The target, a divergent polysaccharide deacetylase family protein from Thermosulfurimonas, had the sequence: MGQRPRLERAFFKLGLRLNFSFLPKAPFTARLAREAHERGFTVLVHLPMEAENGINPGPEALLVSMGEKEIRLKTQQLIALVPFAEGVNQHMGSLFSQDPLRMNWVMQEIKNKGMFFVDSKTTPHSVAPFVAEYLKIPFAQRDVFLDNNFKKEALENEFKHMLKRAREKGRLVVIAHPHPQTLELLRRHRQELLSEVRLVSIKDLVEVPP

The starting design, a 68-residue minibinder, had the sequence: MDGQIIAVVEYDPELAKRSHERIARFAEEHPEIAERIKAELRAQSGSGNYDIDDYHIKVRQAMREVAQ

Predicted starting complex, target first:
Amino acid sequence: MGQRPRLERAFFKLGLRLNFSFLPKAPFTARLAREAHERGFTVLVHLPMEAENGINPGPEALLVSMGEKEIRLKTQQLIALVPFAEGVNQHMGSLFSQDPLRMNWVMQEIKNKGMFFVDSKTTPHSVAPFVAEYLKIPFAQRDVFLDNNFKKEALENEFKHMLKRAREKGRLVVIAHPHPQTLELLRRHRQELLSEVRLVSIKDLVEVPP
Amino acid sequence: MDGQIIAVVEYDPELAKRSHERIARFAEEHPEIAERIKAELRAQSGSGNYDIDDYHIKVRQAMREVAQ
Repeated sequence: MGQRPRLERAFFKLGLRLNFSFLPKAPFTARLAREAHERGFTVLVHLPMEAENGINPGPEALLVSMGEKEIRLKTQQLIALVPFAEGVNQHMGSLFSQDPLRMNWVMQEIKNKGMFFVDSKTTPHSVAPFVAEYLKIPFAQRDVFLDNNFKKEALENEFKHMLKRAREKGRLVVIAHPHPQTLELLRRHRQELLSEVRLVSIKDLVEVPP
Repeated sequence: MDGQIIAVVEYDPELAKRSHERIARFAEEHPEIAERIKAELRAQSGSGNYDIDDYHIKVRQAMREVAQ
């Protein structure tokens, strides 16, 4: 969130209790985060972290080449840019989230601000659950990516699979993206979604690991 | 770089039960509509079977149309 105000406001208007994660440096983040908060949505920071395979994360991302002072300071600076934020999840981060020392520095700064962490789980090798257990930070992990493939058939199949998994497990953390195809999927299936499930705030799901 | 949306989806068995009961009642009250939907779904699958979730979606659509 923070890039495309018309599209993103349409998600605020769906009549669904969603949670929104904003890019710190996006041009509309401060305004849209305030609007989301005023509407009663939980606001998160979408914190950029280095991915595998040499994908350029931009100049604002946390990198595994950075030392402790730089990571702690950049984390503090970035999370401060999203007003009303109560939690953080990573943007990308398939490489960075495998580094326990650097994740500890990041997640400690998040904890110091009284915020929770949601692991996007962009790699099966994420160490975020272990760091959360060590730090005793309120934590949750993604179960499903709804919209990794934007073809209509793929979106429909993933929506149905999500509902089946919700029936089986009781509760899921689902990540989606602010795209027109995702907006259309949620509009088309709003009544179906609300026929079997409740949507709750992520802040009411997160738990301090034992 | 688009940011993200997080949904916490909590299954509500009582809500689901009431929803399925409304679908079943509509199918009893409108058997021609229910059978047409089943036939369409079976033709699309090619197997004579259909996904119950697809059936529920189609019936809910019909329920809204009849209510208008």

The binder's first strand, residues 4 to 10, formed backbone hydrogen bonds with target strands around Asn19, Val174 and Val200. Its first and third helices lay against the target's Gln191 to Glu196 stretch, while its Asp51, Asp53 and Asp54 faced the target's Lys160, Lys164 and Arg167. All structures and effects on binding described here came from a prediction model, not from experiment. Each step was compared with the incumbent, the best design up to that point.

The first step, p.Glu10Ser/p.Arg60Ala, ranked worse than the starting design. Serine kept the backbone hydrogen bond to target Arg198 but gave up salt bridges to it and Arg171, and alanine could not hydrogen-bond to target Ser195. Either loss might have been responsible.

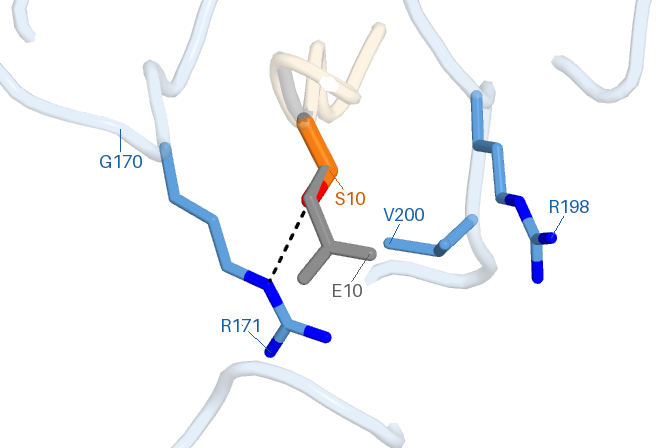
The p.Glu10Ser site beside target Arg171 and Arg198, with the old side chain gray, the new one orange and target residues blue. Only one of the repeated predictions is pictured each time, with dashes for its possible hydrogen bonds; only those that persist from model to model count as bonds in the text.

Next, p.Asp12Ser/p.Asp53Glu came out behind in the prediction. Ser12 lost a backbone hydrogen bond to target Glu196 and only grazed Arg198. Glu53 paired with target Arg167 but no longer Lys164, suggesting that side-chain length mattered as well as charge.

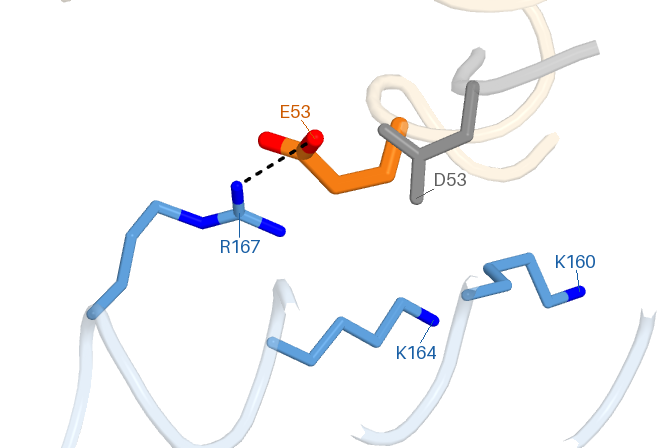
The p.Asp53Glu substitution with target Lys160, Lys164 and Arg167.

With p.Gln4Glu/p.Val9Ile, predicted binding was essentially unchanged, and the starting design remained the incumbent. Glu4 kept a hydrogen bond to target His177 but lost the one to Asn89. The larger Ile9 reached target Met162, Ala166 and Val174, yet the pair brought no net gain.

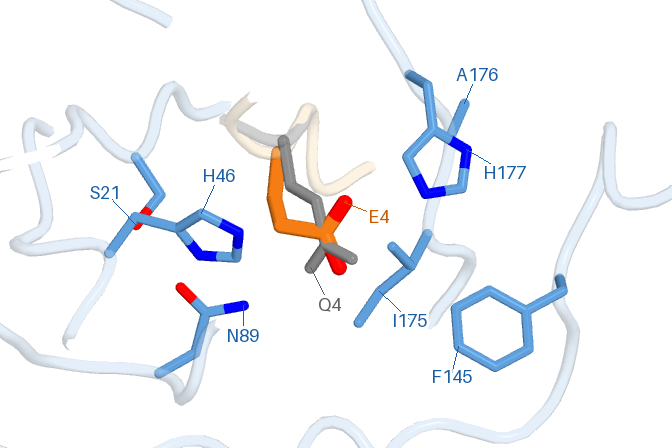
The p.Gln4Glu substitution near target His46, Asn89 and His177.

The p.Ala7Leu/p.Val8Ala step was predicted to strengthen binding and gave a new incumbent. Leu7 added a hydrophobic contact with target Leu18, while Ala8 left target Arg171 but still touched Val200, Ile202 and Leu205. Both kept their backbone hydrogen bonds, so the strand may simply have fitted better with its bulk redistributed.

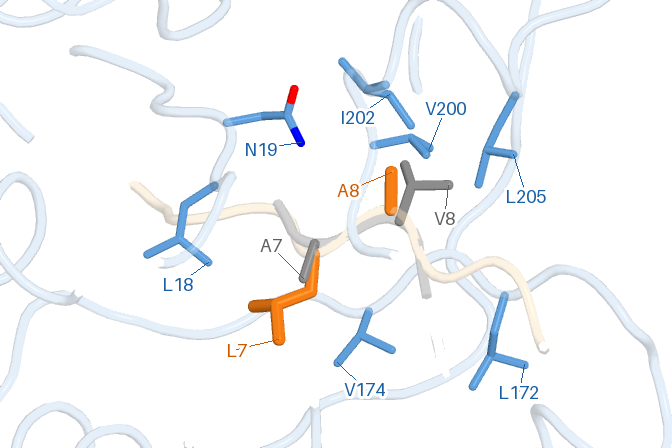
The p.Ala7Leu/p.Val8Ala pair among target Leu18, Val174, Val200, Ile202 and Leu205.

The p.Gln4Ser/p.Leu15Met variant ranked better and became the incumbent in turn. Ser4 gave up contacts with target Ile175 and His177 but hydrogen-bonded to His46 and Asn89, a polar setting suited to a small hydroxyl group. Met15 moved from target Ser195 and Glu196 to Val197 and Arg198. Their separate contributions were unresolved.

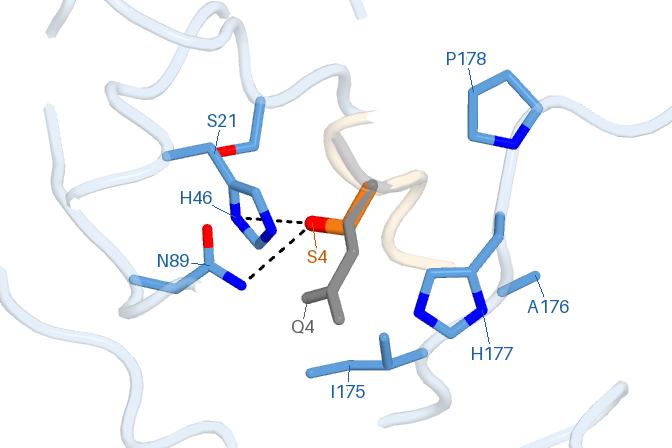
The p.Gln4Ser substitution with target Ser21, His46 and Asn89.

By the model, p.Asp12Asn/p.Asp53Asn was far less likely to bind. In the incumbent, Asp12 formed a salt bridge with target Arg198, and Asp53 with Lys164 and Arg167. The amides retained only a hydrogen bond from Asn53 to Arg167. Because shape hardly changed, lost charge was the likely cause.

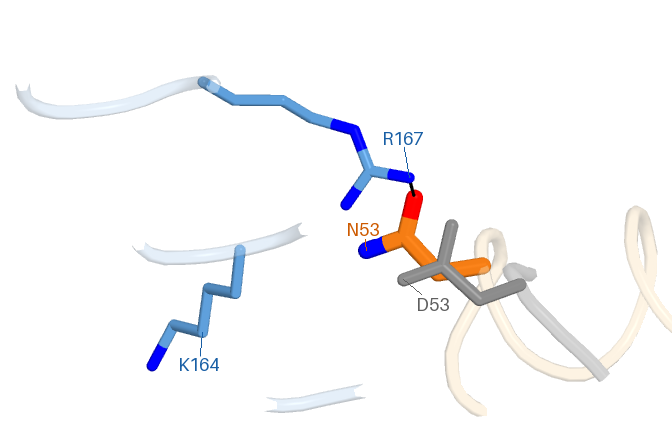
The p.Asp53Asn substitution facing target Lys164 and Arg167.

The prediction put p.Asp2His/p.Tyr11Arg far behind. His2 lost hydrogen bonds to target Met1 and His179, although its backbone found His46 and His91. Arg11 hydrogen-bonded to the backbone of target Arg167 but left Ala166, and its positive charge perhaps suited this basic surface poorly.

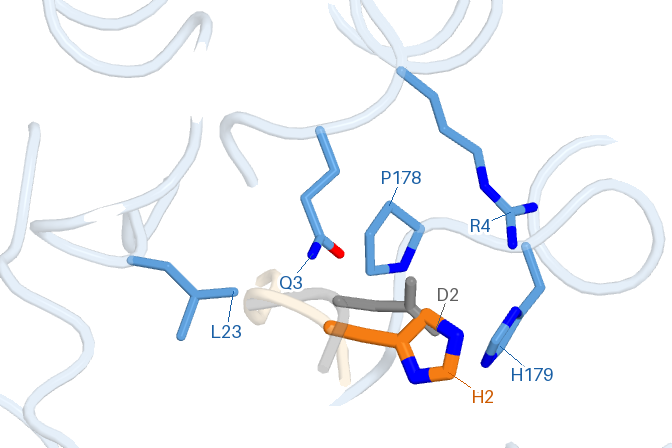
The p.Asp2His substitution near target Pro178 and His179.

The p.Leu7Val/p.Glu10Met step ranked worse. Valine touched target Leu18 and Val174 but no longer reached Leu199, as the incumbent's leucine did. Met10 preserved contact with target Val200 and Leu205 but could not replace the salt bridge to Arg171.

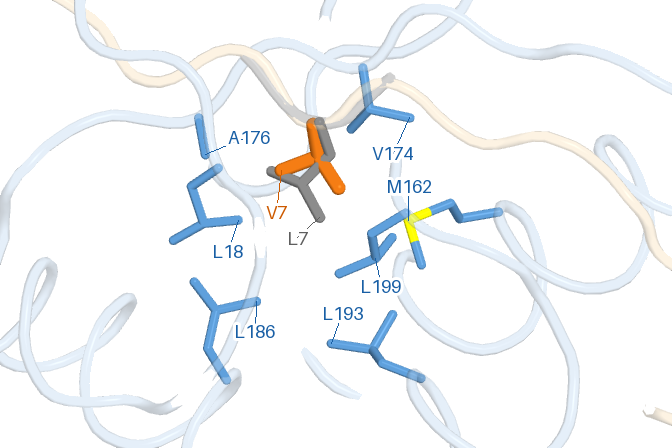
The p.Leu7Val substitution among target Leu18, Val174 and Leu199.

The model judged p.Leu7Pro/p.Tyr11Phe harmful to binding. Proline, like valine, lost target Leu199. It kept a backbone hydrogen bond to target Val174, although it lacks an amide hydrogen and generally suits strands poorly. Phe11 reproduced tyrosine's contacts, pointing tentatively to position 7 as the cause.

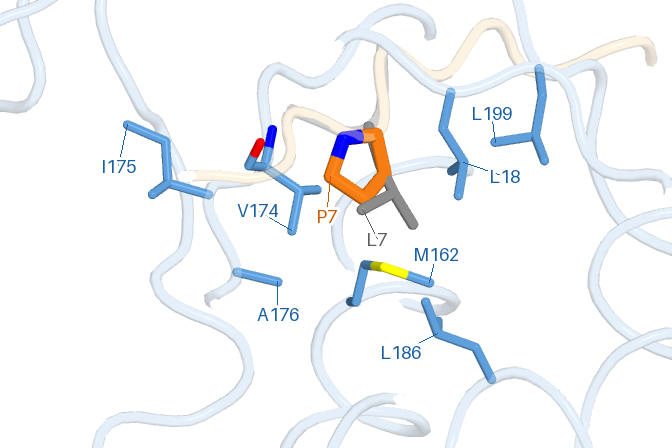
The p.Leu7Pro substitution beside target Leu18, Val174 and Leu199.

For p.Met1Glu/p.Ile57Leu, predicted binding was much weaker. The binder's Met1 had rested against target His91 and hydrogen-bonded through its backbone to Gln3, which glutamate merely brushed. Leu57 exchanged target His189 for Lys160, and the binder's His20 lost its hold on target Glu196, so the damage extended beyond the substituted sites.

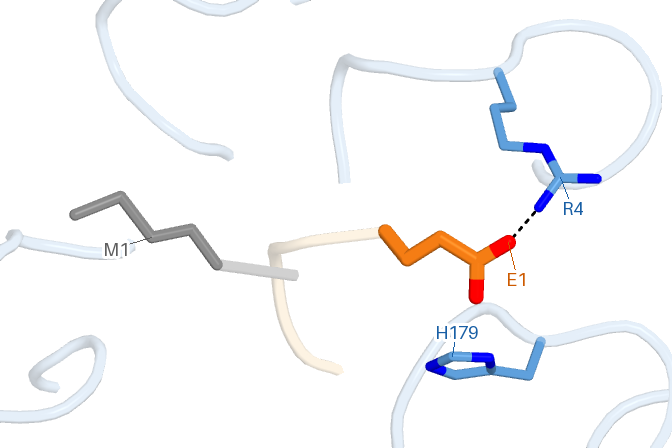
The p.Met1Glu site with target Arg4 and His179, the old binder laid onto the new pose.

The p.Leu7Tyr/p.Arg60Tyr variant ranked far worse. Tyr7 touched more of the target, including Leu146, Ala176 and Leu186, but lost Leu199, and the binder's Ile5 parted from target Ala176, possibly through crowding. Tyr60 could not reproduce arginine's salt bridges to target Glu192 and Glu196.

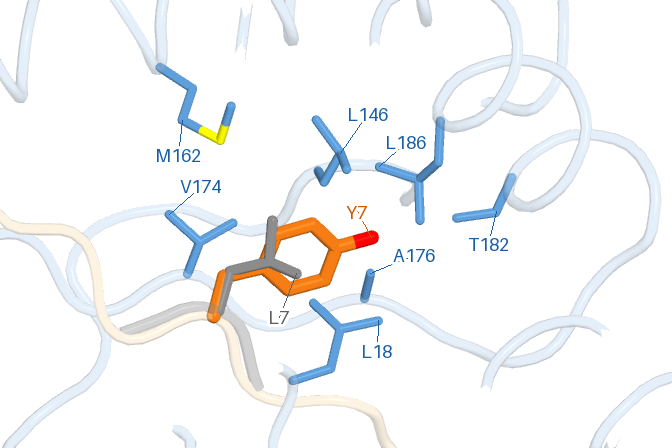
The p.Leu7Tyr substitution among target Leu18, Leu146, Ala176 and Leu186.

The p.His56Tyr/p.Val59Ala step came out ahead in the prediction and was carried forward. Both positions lay in the third helix. Residue 56 was only marginally in touch with the target, near Glu196, before and after, and residue 59 had no stable contact with it. The contacts did not explain the gain.

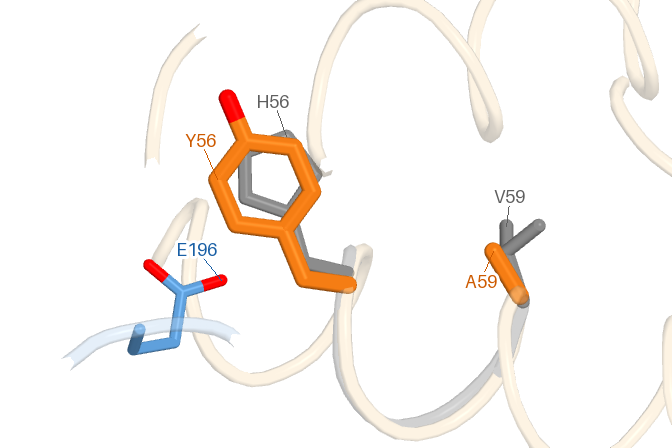
The p.His56Tyr/p.Val59Ala pair, shown with target Glu196.

Against this incumbent, p.Asp2Ser/p.Ile57Lys was predicted to weaken binding greatly. Ser2 stayed beside target Pro178 but, like histidine earlier, lost the hydrogen bonds to Met1 and His179. Lys57 kept isoleucine's contacts and added a salt bridge to target Glu156, which did not rescue the pair.

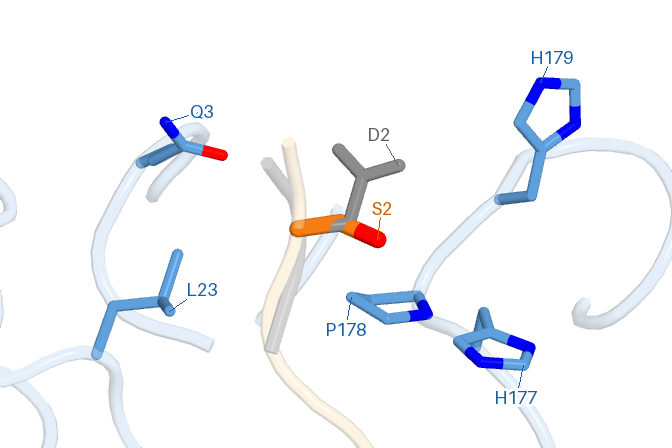
The p.Asp2Ser substitution near target Pro178 and His179.

The p.Glu10Met/p.Asp53Met variant was less likely to bind, by the model. Met10 matched the contacts of Glu10, which had no salt bridge in this incumbent. Met53 traded salt bridges to target Lys164 and Arg167 for contact with Leu163 and Glu196, and the binder's Asp51 also lost target Lys164. Position 53 therefore seemed the likelier cause.

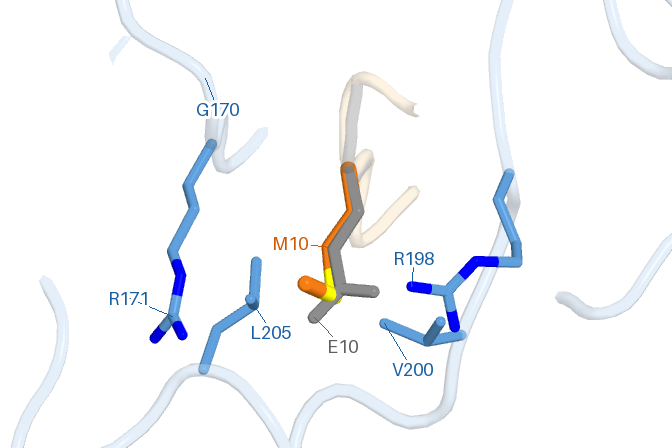
The p.Glu10Met substitution with target Arg171, Val200 and Leu205.

With p.His20Lys/p.Asp54Gln, the design ranked far worse. His20 had hydrogen-bonded to target Glu196 and Asp54 had paired with target Lys160, but neither replacement held a stable contact, despite lysine's complementary charge. The binder's Asp51 and Asp53 both lost target Lys164, suggesting that the acidic cluster worked as a unit.

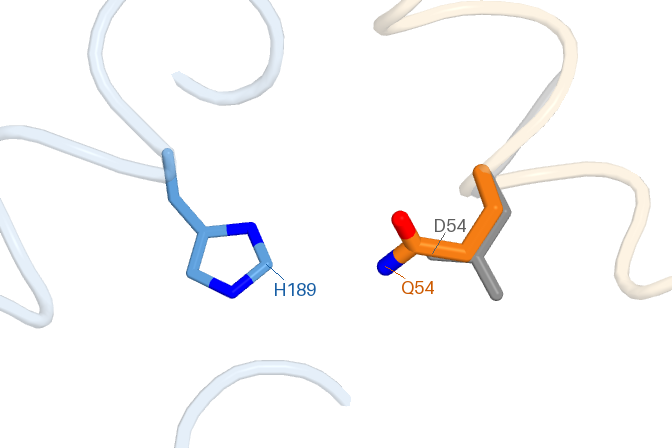
The p.Asp54Gln site with target His189, the old binder laid onto the new pose.

The p.Val9Phe/p.Asp51Arg step was predicted to be very harmful. Phe9 extended to hydrophobic target residues including Met162, Leu193 and Leu199, while the binder's Tyr11 lost target Ala166. Arg51 replaced salt bridges to target Lys160 and Lys164 with a positive charge close to Lys164. Repulsion was a plausible cause, though an oversized ring could not be excluded.

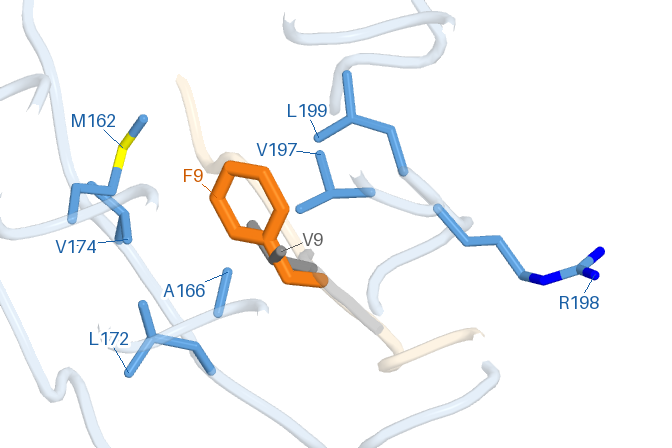
The p.Val9Phe substitution among target Met162, Ala166, Leu172 and Leu199.

The p.Asp53Tyr/p.Asp54Ile variant fell far behind in the prediction. Tyr53 only leaned on target Arg167 and Ile54 scarcely reached target Lys160. The salt bridges of both aspartates vanished, as did that between the binder's Asp51 and target Lys164, and hydrophobic bulk appeared to be no replacement.

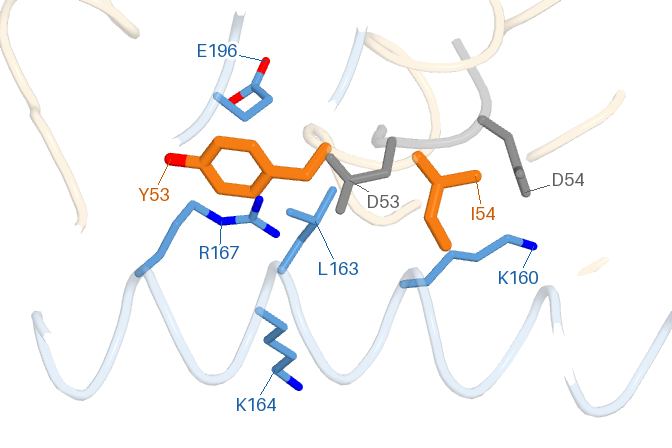
The p.Asp53Tyr/p.Asp54Ile pair facing target Lys160, Lys164 and Arg167.

The best design overall carried p.Gln4Ser/p.Ala7Leu/p.Val8Ala/p.Leu15Met/p.His56Tyr/p.Val59Ala. It ranked far better than the start, with a confidently predicted interface, and had the sequence: MDGSIILAVEYDPEMAKRSHERIARFAEEHPEIAERIKAELRAQSGSGNYDIDDYYIKARQAMREVAQ

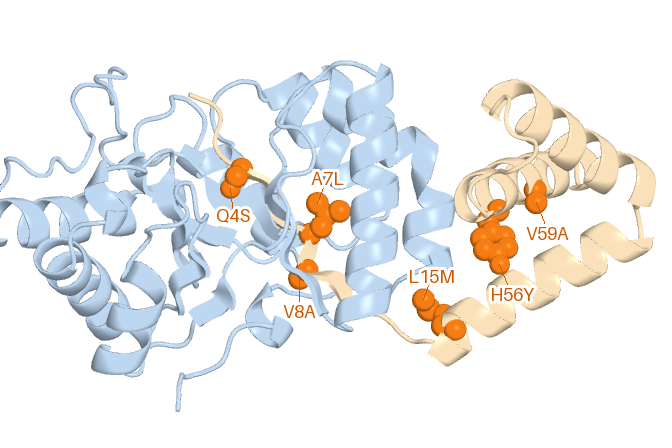
The final complex, with the target pale blue, the binder pale orange and side chains differing from the start as orange spheres.

The predictions favored a binder anchored by backbone pairing along residues 4 to 10, with moderately sized hydrophobic side chains. The binder's Ile5, never varied, lay against target Phe11, Leu18 and Phe20, and its Leu7 spanned target Leu18 and Leu199. Small residues served at positions 4 (polar) and 8 (nonpolar), and valine or isoleucine at 9. Around the strand, the preferred binder residues were Met1, Asp2, Glu10, Tyr11, Asp12 and Met15.

The predictions also favored aspartates at binder positions 51, 53 and 54, opposite target Lys160, Lys164 and Arg167. The binder's His20, Ile57 and Arg60 covered the target helix from His189 to Glu196, and Tyr56 with Ala59 was preferred for unexplained reasons. The changes to avoid, by the model, were neutralizing, lengthening or reversing the charge of the clustered aspartates, replacing Asp2 or Asp12, and putting valine, proline or a large ring in place of Leu7. Since substitutions always came in pairs, each single-residue preference remained an inference.